# Lecture notes: changing a nanobody one step at a time against a PPC domain-containing protein

The target is a bacterial PPC domain-containing protein: MMNYKRIDDKIYISVDKGEFINQKLLEVSEIESLTSGWISGLGAISDVEIAYYDIDEKIYVKKIYDEDYELLSLTGNVTLLDQKPFIHTHISFSDTRFNAYGGHLFDAKVIAACELLILASPYKLNRKLNCNIGLSLWDL

The starting binder is a nanobody, numbered sequentially along the chain: QVQLQESGGGLVQAGGSLRLSCAASGSIKDIYYMGWYRQAPGKQREFVAISSDRYTIYAGSVKGRFTISRDNAKNTVYLQMNSLEPEDTAVYYCNVETPRGSYWGQGTQVTVSA

Structure prediction before any mutation:
Amino acid sequence: MMNYKRIDDKIYISVDKGEFINQKLLEVSEIESLTSGWISGLGAISDVEIAYYDIDEKIYVKKIYDEDYELLSLTGNVTLLDQKPFIHTHISFSDTRFNAYGGHLFDAKVIAACELLILASPYKLNRKLNCNIGLSLWDL
Amino acid sequence: QVQLQESGGGLVQAGGSLRLSCAASGSIKDIYYMGWYRQAPGKQREFVAISSDRYTIYAGSVKGRFTISRDNAKNTVYLQMNSLEPEDTAVYYCNVETPRGSYWGQGTQVTVSA
């Protein structure tokens, strides 16, 4: 069950324990028919899958962190790809010894709370594949 | 270049079942998820179900009746549709979402008669 409230262009989301962050961002974006927006958040997570984009090989080098962590920051955006919401997020997070990690977020499970804000815009911001980079980038 | 081919659509009576399949060809790397969307006549395309390595999610209207599954060895995603209702009538589209792009099949028609 999803817990969020929209006030004008601000969408406040509380992600429940056991749910996944990008999955919830995608669900809210589809329900609200978002076409662009900026995303920020913090919380507590586990089962973290992040990646680093290898520019030469044009692939993500992925890593799983399967302990409990503090989600220090989430920054990202929602845009359109083929007329569908597309979630792009990066995170930083820390372990019990306060070592910090981070990367491109594929997804992470919430273990206590995760609080997100989407600043929505009516701008239809589309993404288009850039063959040189190998990613769908903003088509401004 | 990713190509998606749906199959398994057809005509079925209310209460019946269908199983859709979608085979992906080409190199598919860094998949966020694979899933199914549908579009009924005169309506916008809507979310049905998605599956990643870590989770599945379903639209509220199909939860408990539809089951998504994947066969990673065959790069194939399935949608088992049970207890079909006339409201499920639509063209069902297979989708693969990646950092490179969103890929769609051509769609398969599902028609549920009373």

The structures and all the effects on binding described here are a prediction model's reasonable guesses; nothing was measured in the laboratory.

## Step 1: G101D

The replacement was G101D, in CDR3. Following G101D, this binder was predicted to bind the target about as strongly as before, so the running best remained the starting design. Gly101 had made only light contact with the target's Leu81 and Ser136. Asp101 came close to the target's Asp82, another negative charge, which is not an obvious benefit. Nearby, the backbone hydrogen bond to the target's Ser136 passed from the binder's Pro99 to its Arg100. One bond replaced another, which may be why little changed overall.

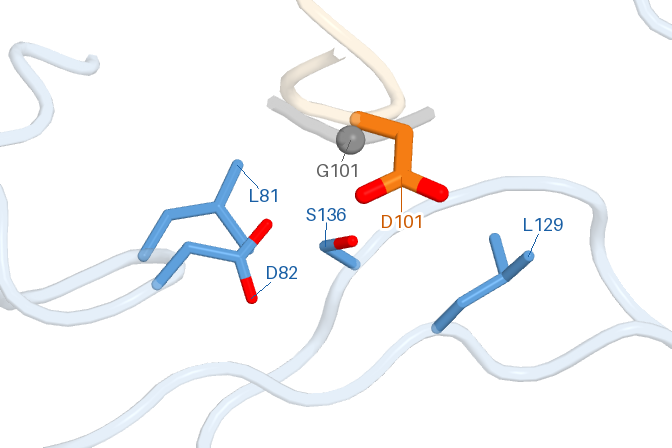
Close-up of G101D, with the old side chain in gray, the new one in orange and the target's Leu81, Asp82, Leu129 and Ser136 in blue. Each close-up shows one of several predicted models, with close polar atoms joined by dashes; the description keeps to bonds found in a majority of the models.

## Step 2: Y32W, N95S and S102E

Three replacements were made together: Y32W in CDR1, and N95S and S102E in CDR3. In this model, the trio appeared to leave the binder much worse at binding the target, and the starting design stayed the running best. Tyr32 had rested against the target's Phe86 and Phe106 and hydrogen-bonded to its His104. Asn95 lay lightly against Lys84, and Ser102 packed against Leu81. The model could not place the new binder with confidence, so there are no new contacts to read. Tryptophan is aromatic like tyrosine, but it is larger and lacks the hydroxyl. Whether that mattered most cannot be told from a combined step.

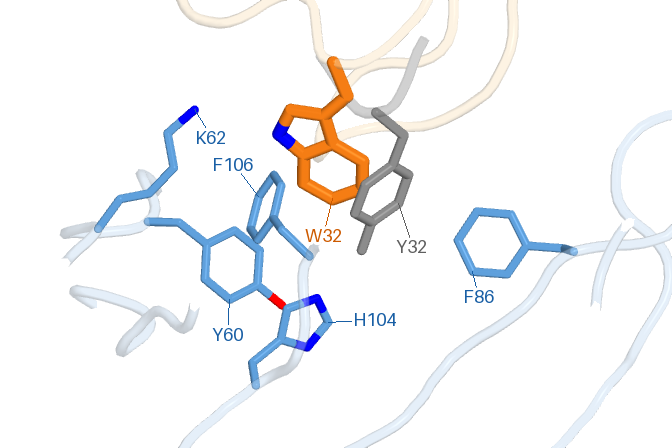
Close-up of Y32W, with the variant laid onto the earlier design's pose and the target's Tyr60, Lys62, Phe86, His104 and Phe106 shown.

## Step 3: Y33P

The next replacement was Y33P, in CDR1. Predicted binding to the target under Y33P was severely impaired, and the running best did not change. Tyr33 had packed against the target's Leu26 and hydrogen-bonded to its Lys84. Proline has neither the aromatic ring nor the hydroxyl, and it also restricts the backbone. Losing the tyrosine's contacts probably contributed, though the model gave no reliable placement from which to check this.

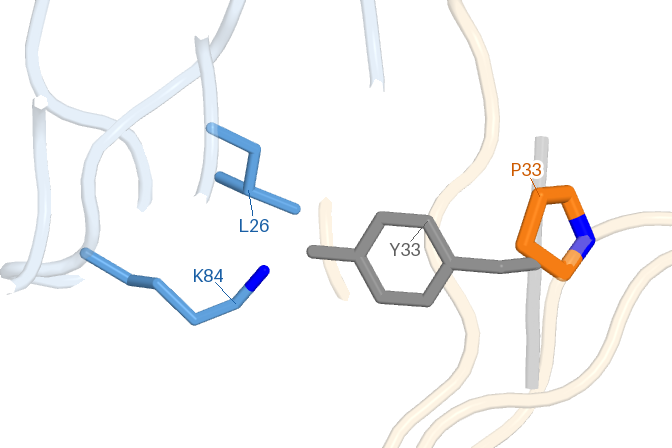
Close-up of Y33P, with the variant laid onto the earlier design's pose and the target's Leu26 and Lys84 shown.

## Step 4: I57Q

This step made one replacement in CDR2, I57Q. Following I57Q, this binder was predicted to bind the target about as strongly as before, and the starting design was kept. Ile57 had packed against the target's Gln23 and Glu27. Gln57 hydrogen-bonded to both instead, which suits their polar side chains. Meanwhile, the binder's Arg54 lost its salt bridge with the target's Glu49. The new hydrogen bonds may have been offset by that loss.

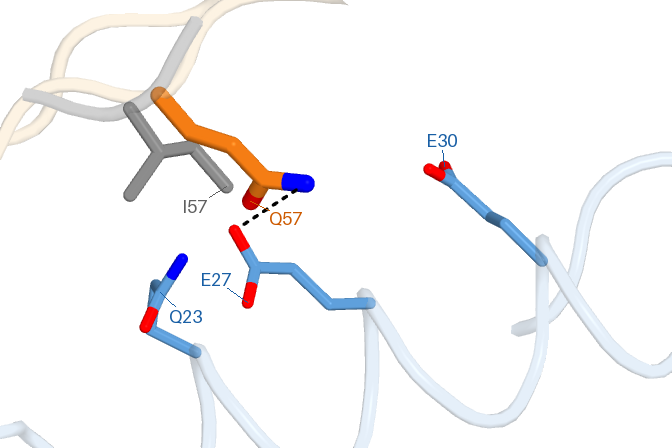
Close-up of I57Q, with the target's Gln23, Glu27 and Glu30 shown.

## Step 5: D30N

The replacement was D30N, in CDR1. In this model, D30N appeared to leave the binder better at binding the target, so it was carried forward in a new running best. Asp30 had hydrogen-bonded through its side chain to the backbone of the target's Tyr60 while packing against Tyr60 and Phe106. Asn30 did all of this too. The only listed change was elsewhere: the binder's Arg100 no longer packed against the target's Gly134. Asparagine is close to aspartate in size but carries no charge. The contacts do not show why that should help.

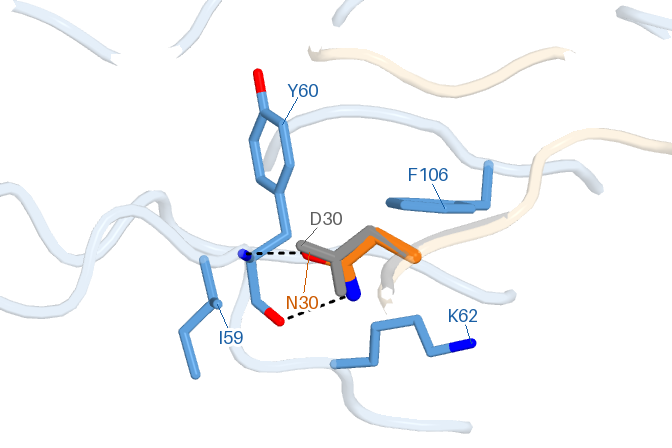
Close-up of D30N, with the target's Ile59, Tyr60, Lys62 and Phe106 shown.

## Step 6: T56P, I57R and R100Q

Three replacements were made on the D30N design: T56P and I57R in CDR2, and R100Q in CDR3. Predicted binding to the target under the three together was improved, and all three joined the running best. Residue 56 had no steady contact with the target before or after. Ile57 had packed against Gln23 and Glu27; Arg57 kept the contact with Glu27 and formed a salt bridge with Glu30. Arg100 had packed against Leu129, with its backbone hydrogen-bonded to Ser136. Gln100 kept both and added a side-chain hydrogen bond to the backbone of Gly134.

Around them, the binder's Lys29 gained a hydrogen bond to the backbone of Glu57, and the backbone of its Tyr55 gained one to Gln23. Arg54 lost its salt bridge with Glu49. A positive charge at position 57 plausibly suits the acidic Glu27 and Glu30, but the step does not separate the three contributions.

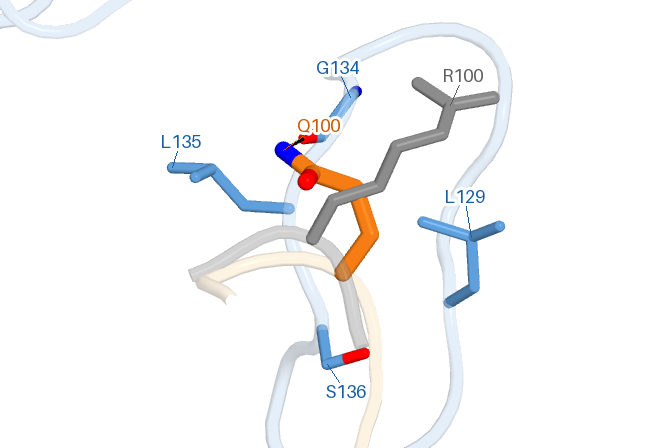
Close-up of R100Q, with the target's Leu129, Gly134, Leu135 and Ser136 shown.

## Step 7: E97I

The replacement was E97I, in CDR3. Following E97I, this binder was predicted to bind the target more strongly, and isoleucine was carried forward. Glu97 had formed a salt bridge with the target's Lys84 and packed against its Phe86. Ile97 gave up the salt bridge but kept the contact with Phe86. The binder's Ser102 gained a hydrogen bond to Asp82, while its Tyr37 lost one to Glu30. A greasy side chain is a natural partner for phenylalanine, and that may have outweighed the lost charge pair.

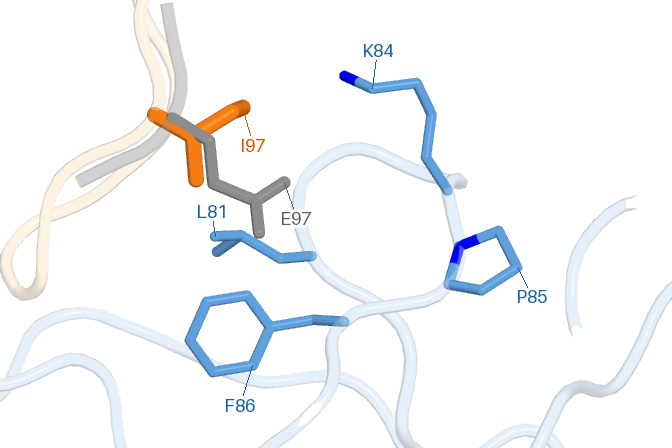
Close-up of E97I, with the target's Leu81, Lys84, Pro85 and Phe86 shown.

## Step 8: Y33F

This step returned to CDR1 with Y33F, which removes only the tyrosine hydroxyl. In this model, Y33F appeared to leave the binder worse at binding the target, and the running best kept Tyr33. In that design, Tyr33 packed against the target's Gln23 and Leu26, with no listed hydrogen bond to the target. Phe33 kept both contacts and also reached Asn22. Elsewhere, the binder's Tyr37 exchanged packing against Lys84 for hydrogen bonds to Lys84 and Glu30, Arg54 formed a salt bridge with Asp47, and Ser102 lost its hydrogen bond to Asp82. With more contacts gained than lost, the list does not explain the result.

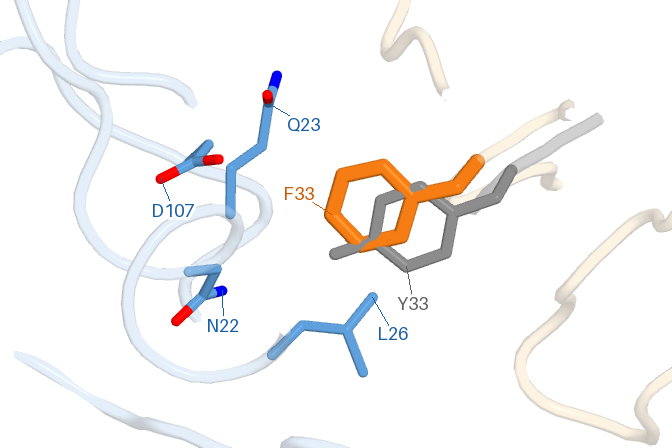
Close-up of Y33F, with the target's Asn22, Gln23, Leu26 and Asp107 shown.

## Step 9: Y55D

The replacement was Y55D, in CDR2. Predicted binding to the target under Y55D was improved, and Asp55 entered the running best. Tyr55 had packed against the target's Phe20, with its backbone hydrogen-bonded to Gln23. Asp55 kept both and packed against Gln23 as well, although it sat near Asp107, a like charge. The binder's Arg57 now packed against and hydrogen-bonded to Gln23, and Ser102 packed against Leu81. Tyr33 lost its contact with Gln23. The gains around Gln23 may have outweighed the unfavorable charge.

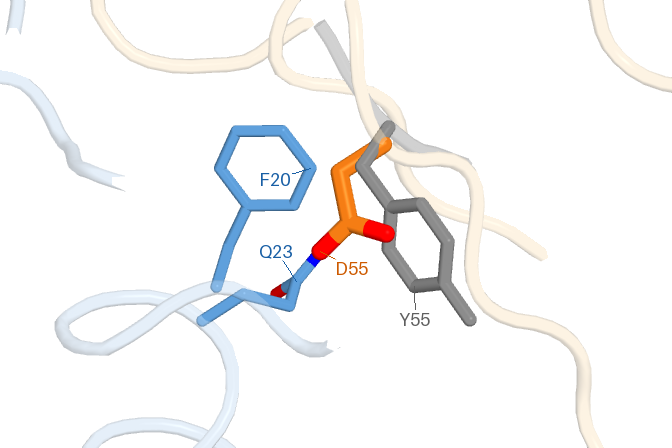
Close-up of Y55D, with the target's Phe20 and Gln23 shown.

## Step 10: Y32E, I97V and T98D

Three replacements were made together: Y32E in CDR1, and I97V and T98D in CDR3. Following them, this binder was predicted to bind the target much more weakly, and none was kept. Tyr32 had packed against the target's Phe86 and Phe106 and hydrogen-bonded to His104. Ile97 also packed against Phe86, while Thr98 only grazed Leu81. No trustworthy placement emerged for the new binder. Glutamate puts a charge where an aromatic ring had met two phenylalanines, a likely problem, but the step does not isolate it.

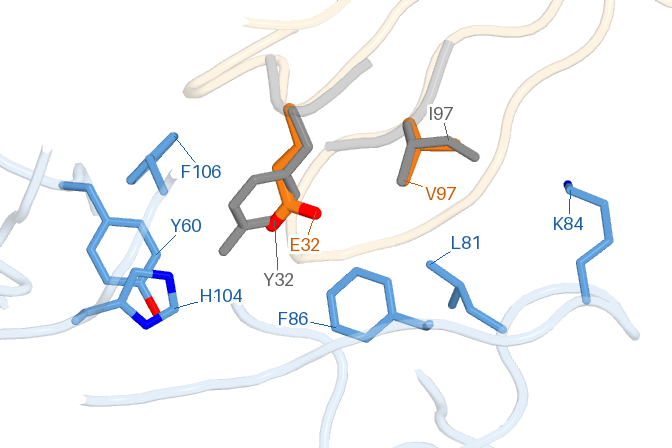
Close-up of Y32E and I97V, with the variant laid onto the earlier design's pose and the target's Tyr60, Leu81, Lys84, Phe86, His104 and Phe106 shown.

## Step 11: G101M

The replacement was G101M, in CDR3. In this model, G101M appeared to leave the binder much worse at binding the target, so Gly101 stayed. The glycine had touched Leu81 and Ser136 only lightly, whereas Met101 packed against the target's Leu129. That was where the binder's Gln100 had been; Gln100 now packed against Leu135 instead. Pro99 lost its backbone hydrogen bond with Ser136 and moved against Phe106, Asp55 lost its packing against Gln23, and Tyr37 gained a hydrogen bond to Glu30. The larger side chain probably displaced its neighbors.

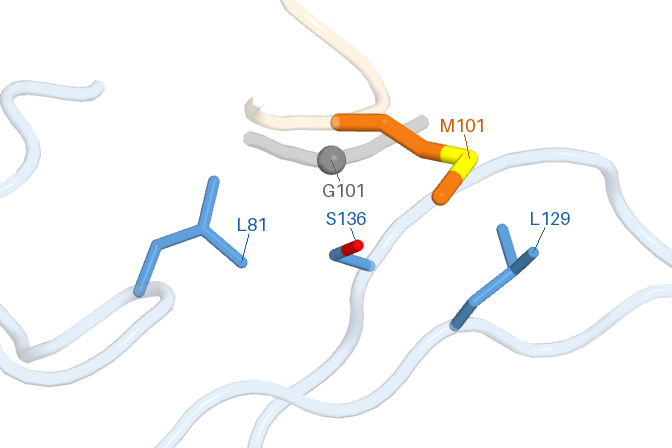
Close-up of G101M, with the target's Leu81, Leu129 and Ser136 shown.

## Step 12: Y32G

This step made a single replacement in CDR1, Y32G. Predicted binding to the target under Y32G was severely impaired, and the running best was unchanged. Glycine has no side chain to pack against the target's Phe86 and Phe106 or to hydrogen-bond to His104. Losing all of those contacts is the likely reason, although the model again failed to settle on a placement.

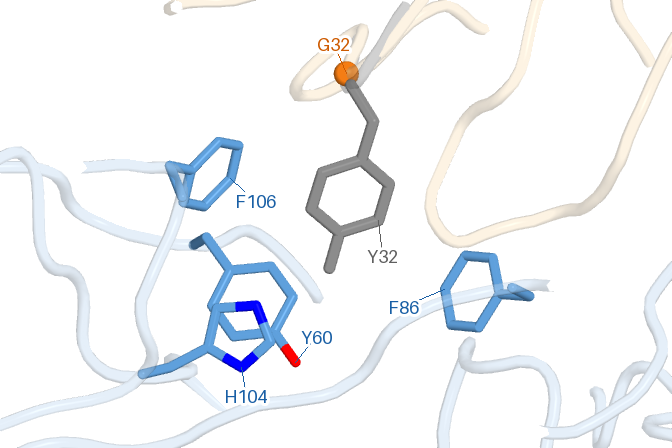
Close-up of Y32G, with the variant laid onto the earlier design's pose and the target's Tyr60, Phe86, His104 and Phe106 shown.

## Step 13: Y33N, P99T and S102R

Three replacements were combined: Y33N in CDR1, and P99T and S102R in CDR3. Following them, this binder was predicted to bind the target much more weakly, and the running best stood. The binder shifted on the target. Tyr33 had packed against Leu26; Asn33 hydrogen-bonded to Lys62. Pro99 had packed against Tyr60 and shared a backbone hydrogen bond with Ser136; Thr99 lay against the target's Tyr53, Ile59 and Tyr60. Ser102 had contacted Leu81, Asp82 and Lys84; Arg102 packed against Leu26 and Phe86.

The binder's Tyr32 gained contacts with Tyr60 and Lys62, but Asn30 lost its contacts with Tyr60, and Lys29 no longer packed against Ile59. Arginine is much larger than serine and may have helped force the shift, but the three effects cannot be separated.

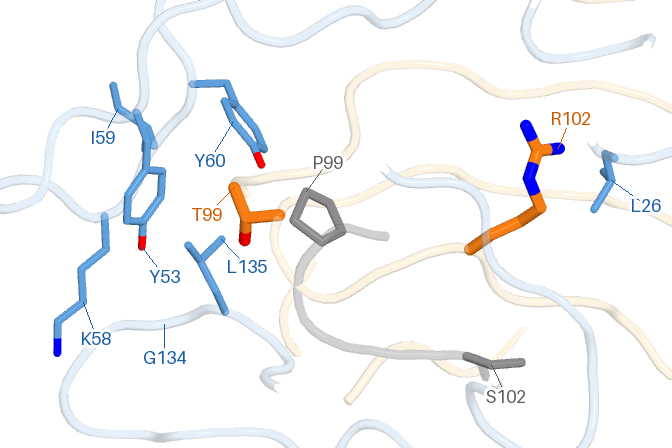
Close-up of P99T and S102R, with the target's Leu26, Tyr53, Lys58, Ile59, Tyr60, Gly134 and Leu135 shown.

## Step 14: R54N, D55W and Q100Y

The three replacements here were R54N and D55W in CDR2, and Q100Y in CDR3. In this model, they appeared to leave the binder much worse at binding the target, and all three were dropped. Arg54 had formed a salt bridge with Glu49, hydrogen-bonded to the backbones of Asp47 and Asp107, and packed against Phe20. Asn54 made only slight contact with Asp82. Trp55 had no steady contact, whereas Asp55 had met Phe20 and Gln23. Tyr100 left Leu129, Gly134 and Ser136 for Asn22, Leu26 and Ile87, with a backbone hydrogen bond to His104. The whole binder sat differently. Asparagine cannot replace arginine's positive charge, one plausible contributor among several.

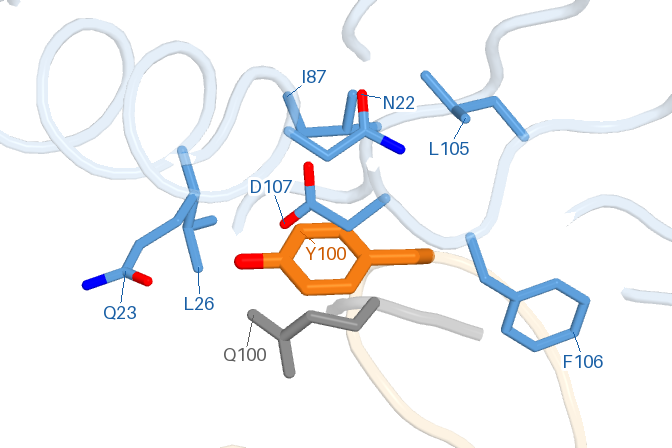
Close-up of Q100Y, with the old binder laid onto the new pose and the target's Asn22, Gln23, Leu26, Ile87, Leu105, Phe106 and Asp107 shown.

## Step 15: N95S

The replacement was N95S, alone this time. Predicted binding to the target under N95S was impaired, and Asn95 was retained. Asn95 had made only slight contact with the target's Lys84, while Ser95 hydrogen-bonded to it. Around it, the binder's Tyr37 lost its packing against Lys84, and Trp104 lost its hydrogen bond to Asp82. Ser102 now reached Asp82 through its backbone instead of its side chain. The local gain may have cost more among the neighbors.

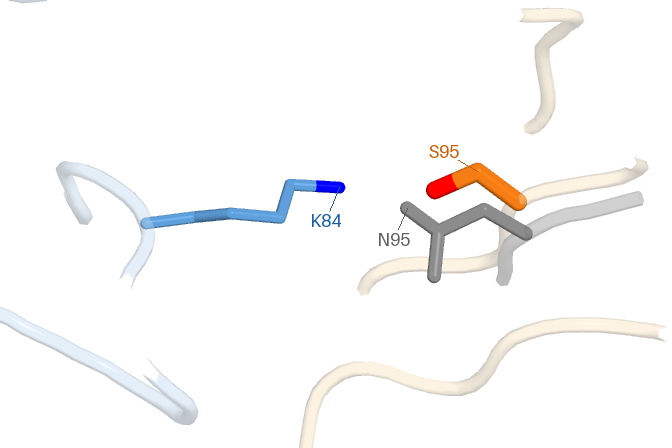
Close-up of N95S, with the target's Lys84 shown.

## Step 16: D55M

This step made one replacement in CDR2, D55M. Following D55M, this binder was predicted to bind the target more weakly, so Asp55 stayed. Met55 kept the packing against Phe20 and the backbone hydrogen bond to Gln23, and it removed the like charge near Asp107. However, the binder's Arg57 lost both its contacts with Gln23, and Arg54 lost its hydrogen bond to the backbone of Asp107. Ser52 gained a hydrogen bond to Gln23. The weakened arginine contacts are a plausible reason for the decline.

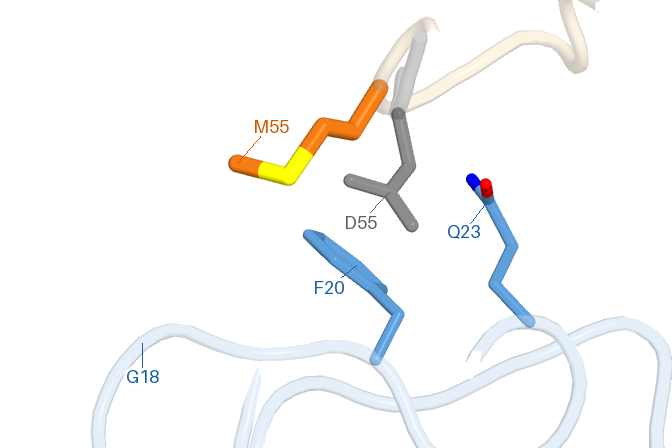
Close-up of D55M, with the target's Gly18, Phe20 and Gln23 shown.

## Step 17: Y32I, D55S and R57Y

Three replacements were made together: Y32I in CDR1, and D55S and R57Y in CDR2. In this model, they appeared to leave the binder much worse at binding the target, and the running best was unchanged. Ile32 still packed against Phe86 but lost Phe106 and His104. Ser55 kept only Phe20. Tyr57 still packed against Gln23 and Glu27 but lost the salt bridge with Glu30. Tyrosine has no positive charge to offer that glutamate, though the share of each replacement is unknown.

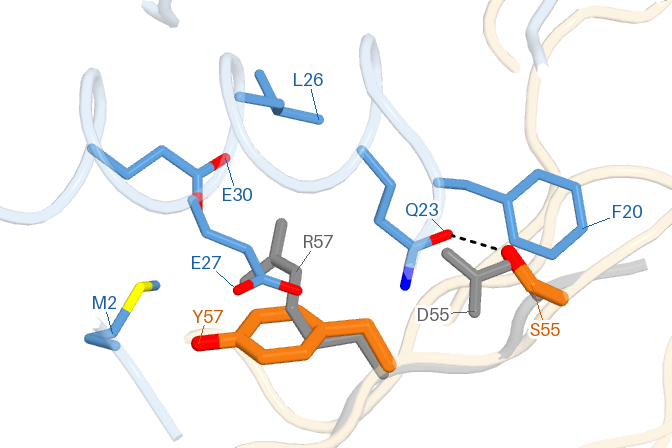
Close-up of R57Y and D55S, with the target's Met2, Phe20, Gln23, Leu26, Glu27 and Glu30 shown.

## The design that came out ahead

The overall best was the design reached at step 9, carrying D30N, Y55D, T56P, I57R, E97I and R100Q. It was predicted to bind far more strongly than the starting binder.

Final sequence: QVQLQESGGGLVQAGGSLRLSCAASGSIKNIYYMGWYRQAPGKQREFVAISSDRDPRYAGSVKGRFTISRDNAKNTVYLQMNSLEPEDTAVYYCNVITPQGSYWGQGTQVTVSA

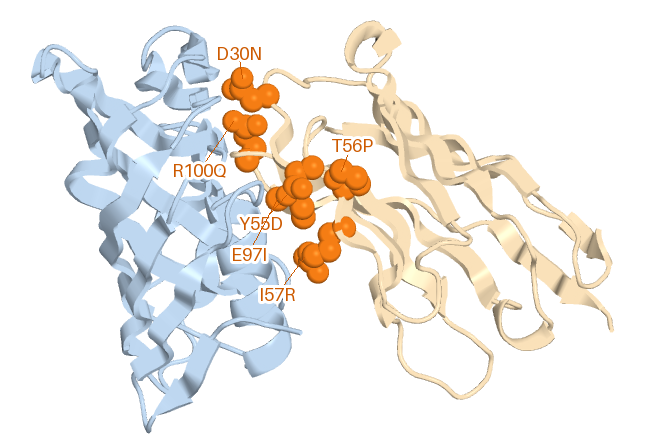
The whole final complex, with the target in pale blue, the binder in pale orange and the side chains that differ from the start as orange spheres.

## What this target wants from a binder

The predictions favor an aromatic residue with a hydroxyl at binder position 32, set against the target's Phe86 and Phe106 and near His104. Glycine alone was costly there; tryptophan, glutamate and isoleucine also failed, but only in combinations. Position 33 favors tyrosine: proline was far worse and phenylalanine worse, though the contacts do not fully explain the latter.

Position 30 favors neutral asparagine over aspartate beside Tyr60. In CDR2, aspartate at 55 was preferred to tyrosine and methionine, despite the nearby Asp107. Arginine at 57 suits the acidic Glu27 and Glu30, but it was only tested alongside other changes. Arg54 makes many contacts, yet its salt bridge with Glu49 came and went without deciding the outcome.

In CDR3, isoleucine at 97 was preferred to glutamate against Phe86. Gln100 fits near Leu129 and Gly134, with the doubt that comes from grouped changes. Position 101 tolerated aspartate in the starting design but not methionine later, so bulk is best avoided there. Asn95 is best kept, and small Ser102 is a sensible default between Asp82 and Lys84, though its larger replacements were never tested alone.